The target is limonene-1,2-epoxide hydrolase from Rhodococcus erythropolis.

Target sequence: TSKIEQPRWASKDSAAGAASTPDEKIVLEFMDALTSNDAAKLIEYFAEDTMYQNMPLPPAYGRDAVEQTLAGLFTVMSIDAVETFHIGSSNGLVYTERVDVLRALPTGKSYNLSILGVFQLTEGKITGWRDYFDLREFEEAVDLPLRG

Starting minibinder: MTKEEMRKAARQFRKDFKKLIRQLEDLLEKADPGDKSVRSILEQSLFVARPALYVIEHYMEGKIEKDPEAAELALASFQMAKNFAQKLVKKFQ

Predicted starting complex, target first:
């Protein structure tokens, strides 16, 4: 039985509320919005020229494709919680280390997926979002093969 | 829903998703290789439809038998996924 636990190596002093830049604050707000499971709400964070990729899967290019990707994801899974352990910036990019609690709707199984996220923002809007994680671990835990 | 009604619904969803996957694959094959947005949308729709079919074929009968409440929730998710995929097929046909 899985719980949301801080990774063994992570410091509890790196709380999600420790945003240092305006872009980091926006990304934390976006992390909070993920549990809405609402593509129309989430897409408001994105610029027109943008992209979103779950790195083990193909990218979505353009705001419409990003919205459709999110809408499709929410037909097969729910993001029940997001806990961001670390956030930081380098060379204009924002990085998150976090856990998303994902529940596969067709199987009813949940998994606490560890994610390293990379965000590019321009004028306060997301122009790039890449999530790195172990896809096979998720697929096996929730019995939902995503790679065809 | 009765268990038999759930089985009938699952059989219909299986047919529906097989058809939708074929339609989406055809659309992707015909799509302009340079139109990244349209290709992204079609590729992502297959990542919705294919897992739904997999669950129907491998897990639904066991779910209907052992946990009918969970099976009803799974059927609701297939309806959402079907509606999403059908909308995209219509948009790009």
């Amino acid at each position: 039985t899985s719980k949301i636990e801080q990774p063994r190596w992570a410091s509890k002093d790196s709380a999600a509320g420790a945003a240092s830049t305006p872009d980091e604050k926006i990304v934390l707000e976006f992390m909070d919005a993920l549990t809405s499971n609402d593509a129309a709400k989430l897409i408001e964070y994105f610029a027109e020229d943008t992209m979103y990729q779950n790195m083990p899967l193909p990218p979505a290019y353009g705001r419409d494709a990003v919205e459709q990707t999110l809408a499709g994801l929410f037909t097969v899974m729910s993001i029940d919680a997001v806990e961001t352990f670390h956030i930081g910036s380098s060379n204009g990019l924002v990085y998150t280390e976090r856990v998303d609690v994902l529940r596969a709707l067709p199987t009813g199984k949940s998994y606490n997926l560890s994610i390293l996220g990379v965000f590019q923002l321009t004028e306060g809007k997301i122009t790039g979002w890449r999530d790195y994680f172990d896809l096979r671990e998720f697929e096996e835990a929730v019995d939902l093969p995503l790679r065809g | 829903m009765t268990k038999e009604e759930m089985r009938k619904a699952a059989r219909q969803f299986r047919k529906d998703f097989k058809k939708l996957i074929r339609q989406l694959e055809d659309l992707l094959e015909k799509a302009d290789p340079g139109d990244k947005s349209v290709r992204s949308i079609l590729e992502q729709s297959l990542f919705v439809a294919r897992p739904a079919l997999y669950v129907i074929e491998h897990y639904m009968e066991g779910k209907i038998e052992k946990d009918p409440e969970a099976a009803e929730l799974a059927l609701a998710s297939f309806q959402m996924a079907k509606n999403f995929a059908q909308k995209l097929v219509k948009k790009f046909q």

Every structure and outcome here is a computed prediction, with no experiment to confirm it.

Before the binder mutations Y59K and L88N go on an order sheet, are they expected to hurt binding?

Prediction: No, they help. Binder Y59 rests against the target's D143, whereas K59 forms a salt bridge with it. Position 88 only grazes target Q68, before and after. The new charge pair is the likelier explanation, though neither mutation is tested alone. This candidate becomes the current lead.

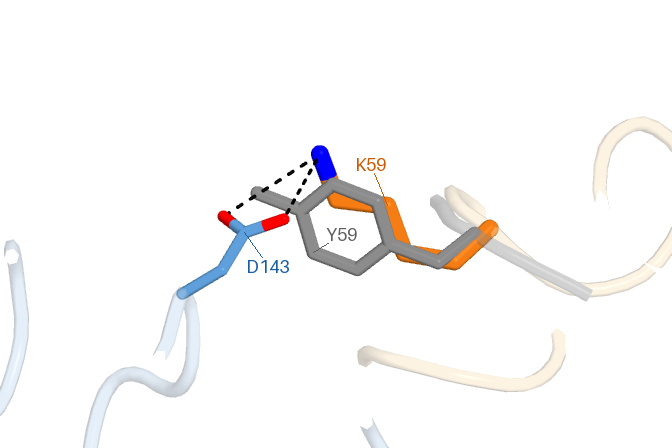
Y59K beside target D143, with the old side chain in gray, the new one in orange and the target in blue. Dashes in these pictures mark polar contacts in a single prediction; only those that persist from model to model count as bonds in the text.

Any binding penalty from adding Y54S, K63I and A81S?

Prediction: Yes, a large one, so the current lead stays. Serine gives up most of binder Y54's contact with target P145, and isoleucine cannot make K63's hydrogen bond to the backbone of target T107. S81 gains a hydrogen bond to target T75, but any of the three mutations could contribute to the drop.

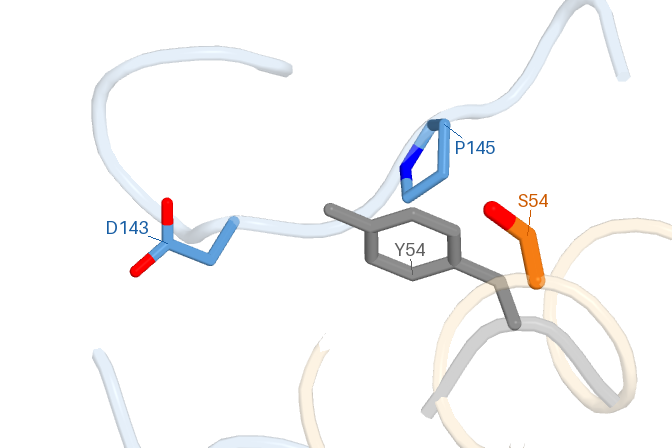
Y54S with target D143 and P145.

Does Q44N reduce the binder's affinity for the target?

Prediction: Yes, modelled affinity falls, and the mutation is dropped. The shorter amide hydrogen-bonds to the target backbone at Q68 instead of T69, while binder A74 and M80 lose contact with target P106 and T75. Satisfying a shorter polar side chain may pull the binder slightly out of position.

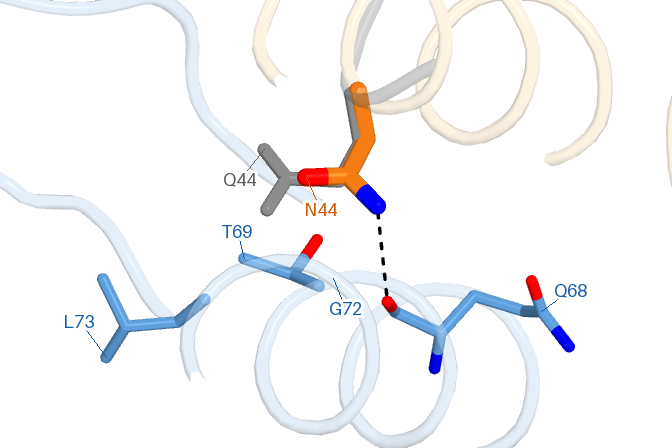
Q44N among target Q68, T69, G72 and L73.

In what direction, if any, would Q44Y, R50T and F84M move binding?

Prediction: Sharply downward, and none is kept. Binder F84 covers Q68, A71, G72 and T75 on a target helix, while methionine retains only G72. Y44 moves its hydrogen bond to the backbone of target P58, and T50 hardly reaches target G148. Losing the ring's broad coverage plausibly matters, but its share cannot be separated out.

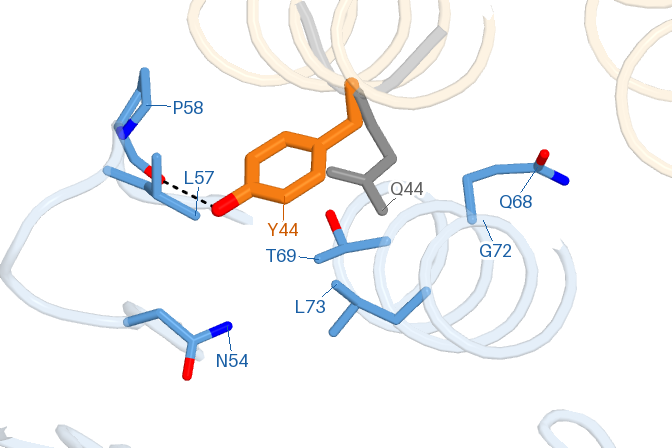
Q44Y with nearby target residues, including L57, P58 and T69.

Would ordering the binder with K8E mean giving up some binding?

Prediction: No, it is essentially neutral. Position 8 sits on the binder's first helix and has no steady target contact with either charge. A few contacts shift elsewhere, to no net effect, and the current lead keeps K8.

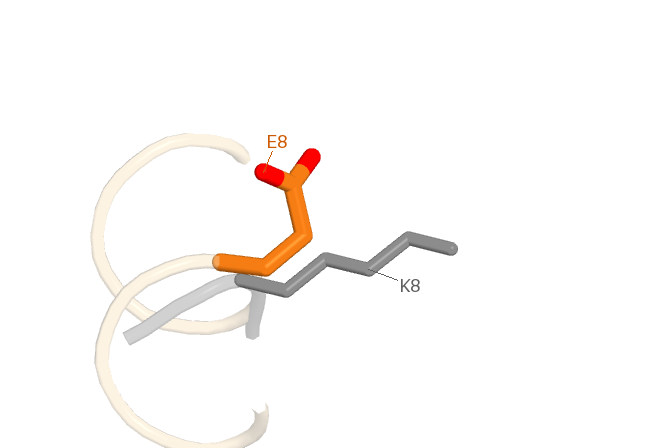
K8E, with no target residue close enough to draw.

Is there a binding cost to Q44L?

Prediction: None, and no bonus either, so Q44 stays. Leucine lies against target Q68 and T69 without glutamine's hydrogen bond, and binder K36 and S40 lose contacts with the target's P59–Y61 loop. The bond at position 44 appears dispensable, perhaps because nonpolar contact can stand in for it.

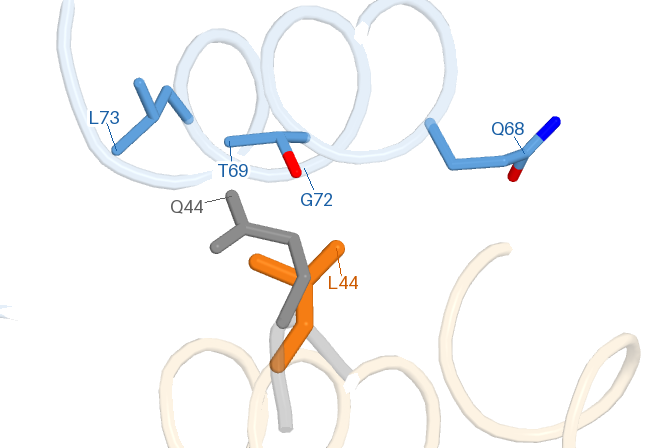
Q44L among target Q68, T69, G72 and L73.

Does A70Q weaken affinity for the target?

Prediction: No, computed affinity rises slightly. A70, on the binder's third helix, makes no lasting target contact. Glutamine is long enough to hydrogen-bond to the backbone of target L105 and lean on T107, which probably explains the small gain. This candidate is now the current lead.

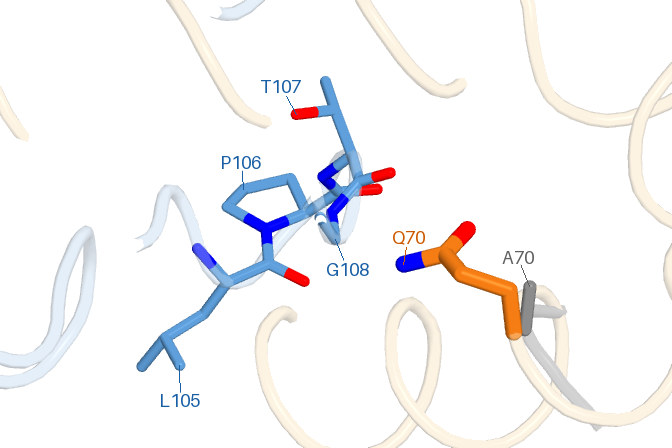
A70Q beside target L105, P106, T107 and G108.

Which way, if any, do S37I, M80L and A81T shift binding?

Prediction: Downward, so all three are set aside. Binder position 37 still only brushes the target, and L80 touches target T75 as methionine does. T81 adds hydrogen bonds to T75, while binder Q44 loses its bond to target T69. The contacts offer no clear explanation for the decline.

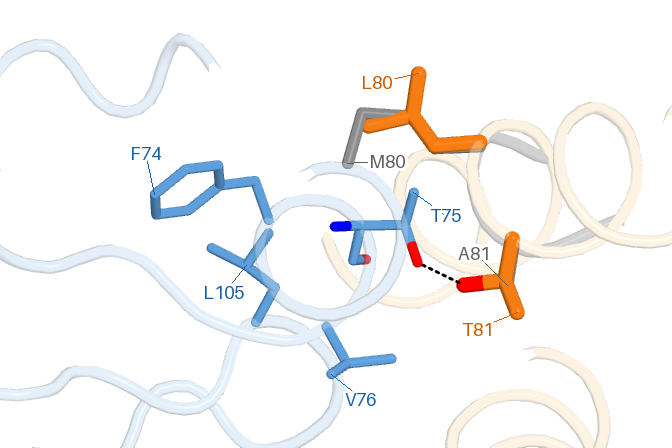
M80L and A81T with target F74, T75, V76 and L105.

Before anyone orders S40M, F78M and F84S together, do they hurt binding?

Prediction: Yes, binding is expected to suffer badly, and the current lead stands. In that lead, S40 hydrogen-bonds to the backbone of target P59, F78 skims target P106, and F84 lies along the target helix. The candidate cannot be placed reliably on the target, so its contacts are unknown. Crowding at position 40 and losing the ring at 84 are possible causes.

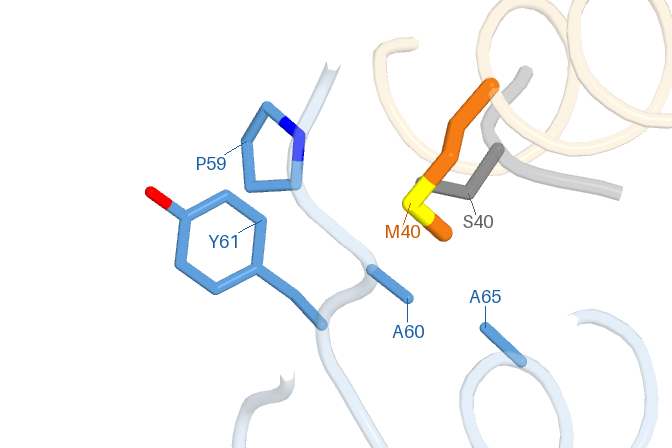
S40M with target P59, A60, Y61 and A65.

Any binding penalty from Q44S, Y54F and M80K?

Prediction: None, but no gain, and they are not carried forward. The new side chains keep their respective contacts with target T69, P145 and T75, although S44 lacks glutamine's hydrogen bond. Phenylalanine preserves the ring, and lysine's carbon chain can plausibly substitute for methionine's.

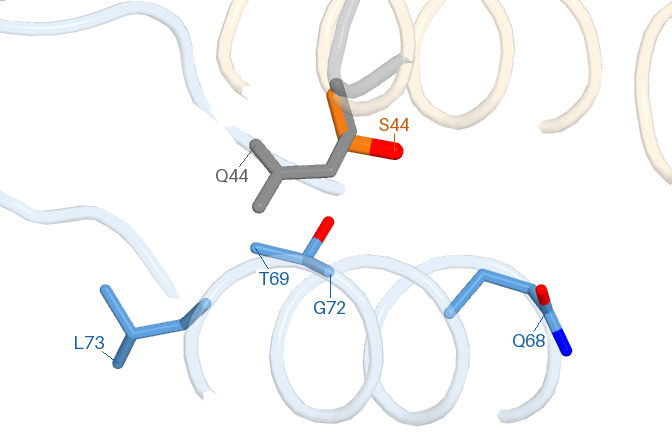
Q44S among target Q68, T69, G72 and L73.

Do K36V and R50Q lower the binder's affinity?

Prediction: Yes, modelled affinity slips a little, and the pair is dropped. Binder position 36 still meets target Y61, and position 50 stays at the fringe of target G148. Both mutations remove a positive charge, which might matter at longer range, but the contacts do not explain the result.

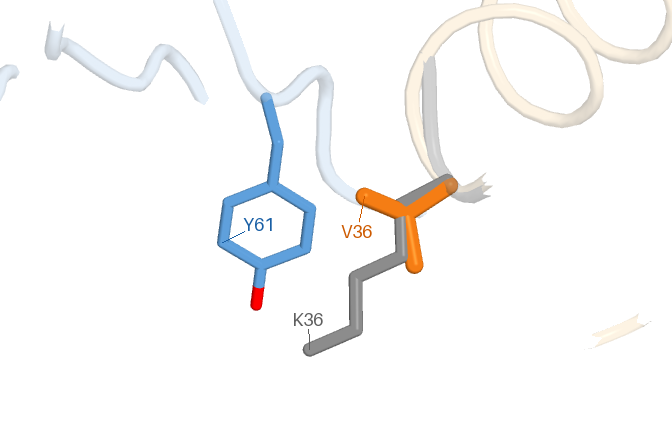
K36V beside target Y61.

In what direction, if any, would F47V move binding?

Prediction: It stays put, as does the current lead. Binder F47 presses against target L57 and L146, which the smaller valine scarcely reaches. Elsewhere, binder S40 gains a hydrogen bond to the backbone of target Y61. Either such adjustments compensate, or the ring contributes little.

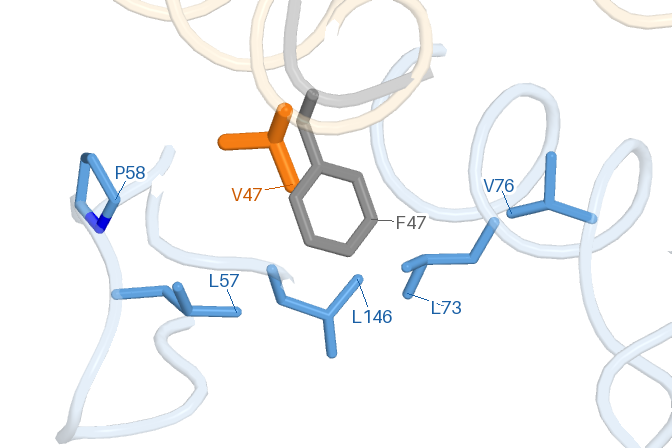
F47V with target L57, P58, L73, V76 and L146.

If P51Y goes on the order sheet, does binding suffer?

Prediction: No, it is about unchanged, and P51 remains in the current lead. Proline, in the binder's second helix, touches target L144 and L146. Tyrosine spreads across a wider target patch, including V76, P106 and L144, and hydrogen-bonds to the backbone of V142. The cost of fitting in a bulky ring may offset the extra contact.

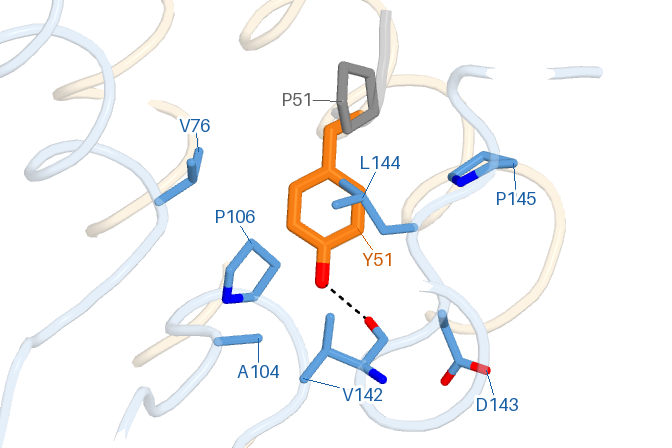
P51Y with nearby target residues, including V76, P106, V142 and L144.

Do Y54V and F84K carry a binding penalty?

Prediction: Neither a penalty nor a bonus, so they are left out. V54 retains the contact with target P145. K84 covers less of the target helix than phenylalanine, but lies against Q68 and A71 and hydrogen-bonds to Q68, which may make up for the missing ring.

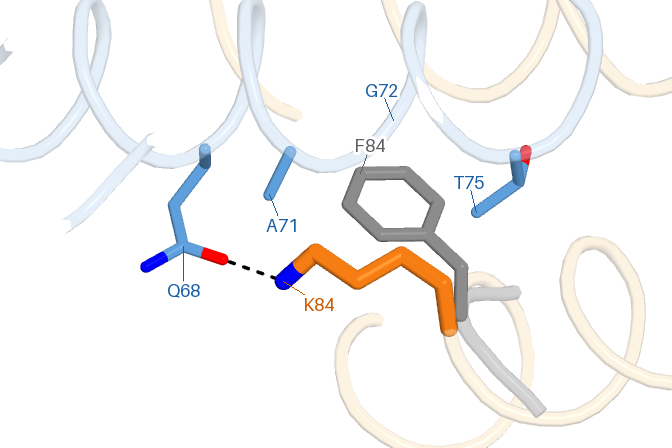
F84K against target Q68, A71, G72 and T75.

Do F47I, P51A and K63I reduce affinity for the target?

Prediction: No, computed affinity increases, making this candidate the current lead. I47 keeps target L146 and trades L57 for P58, A51 keeps target L144, and I63 rests on target T107 in place of lysine's hydrogen bond. Binder S40 and S77 also gain bonds to the target backbone at Y61 and T75. Alanine suits a helix better than proline and may help seat it, but no single mutation can take the credit.

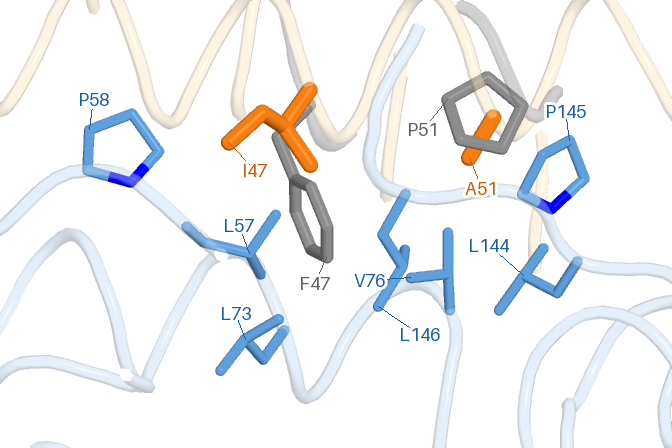
F47I and P51A with nearby target residues, including P58, L144 and L146.

Where, if anywhere, do K59Q and S77A take binding?

Prediction: It holds level, and the current lead is unchanged. Q59 still touches target D143, without the salt bridge. A77 stays against target L105 and P106 but loses the hydrogen bond to T75. Neither polar interaction looks essential here, which argues for caution in crediting the first candidate's gain to charge.

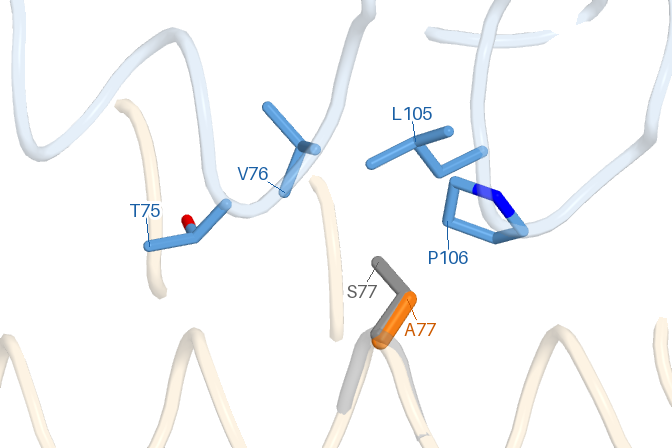
S77A with target T75, V76, L105 and P106.

Would an order that includes K36L and Y54S sacrifice any binding?

Prediction: No, the pair is essentially neutral, and it is not adopted. L36 and S54 maintain contact with target Y61 and P145, although binder A51 and V55 lose some packing. Y54S is tolerated in this setting, so its earlier poor showing may reflect its companion mutations or the different lead.

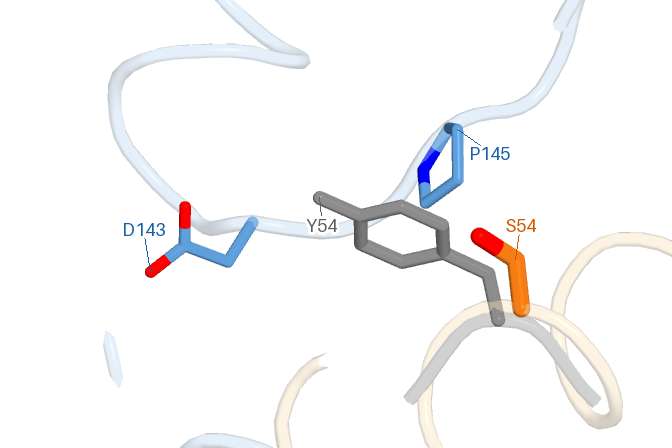
Y54S beside target D143 and P145.

Any cost to binding from Q70F and F84Y?

Prediction: None, and no benefit, so the current lead stays. F70 exchanges glutamine's backbone hydrogen bonds for contact with target P106, T107 and G108. Y84 keeps phenylalanine's footprint and adds a bond to the backbone of target Q68. Both sites seem to accept more than one kind of chemistry.

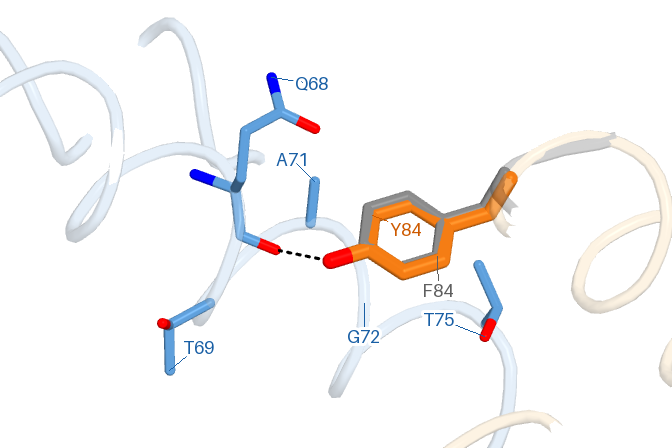
F84Y against target Q68, T69, A71, G72 and T75.

The best design overall carries F47I, P51A, Y59K, K63I, A70Q and L88N. Its interface is modelled with confidence, and its predicted binding is far better than the starting binder's.

Final sequence: MTKEEMRKAARQFRKDFKKLIRQLEDLLEKADPGDKSVRSILEQSLIVARAALYVIEHKMEGIIEKDPEQAELALASFQMAKNFAQKNVKKFQ

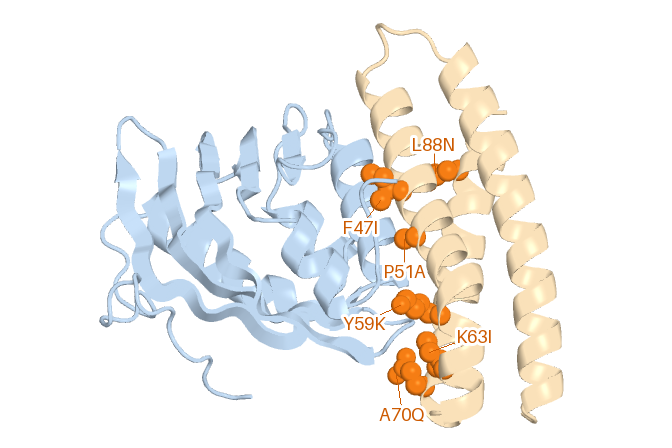
The final complex, with the target in pale blue, the binder in pale orange and the side chains that differ from the start as orange spheres.

So what does this target want? The predictions favor a binder whose second and third helices cover nonpolar patches and offer hydrogen bonds to exposed backbone. On the second helix, that means modest hydrophobic side chains, favored as a set: I47 against target P58 and L146, A51 against L144, and I63 against T107. Binder S40 supplies a small polar group for the target's P59–Y61 loop, and lysine, or apparently glutamine, at position 59 suits target D143.

On the third helix, position 70 does best with a side chain that reaches the target's L105–G108 stretch. Phenylalanine or tyrosine at 84 covers the target helix from Q68 to T75, with lysine a tolerated alternative. Binder M80 and K91 round out this face, touching target T75 and pairing with D64 respectively.

The predictions are relaxed about binder position 54 and accept glutamine, leucine or serine at 44, but they disfavor asparagine there. Other warnings are less certain because the mutations come in groups: methionine or serine at 84, serine or threonine at 81, extra bulk at 40, tyrosine at 44 and replacements for R50 all appear only in candidates with weaker predicted binding. An extra hydrogen bond or a larger side chain does not by itself make the predicted fit any better.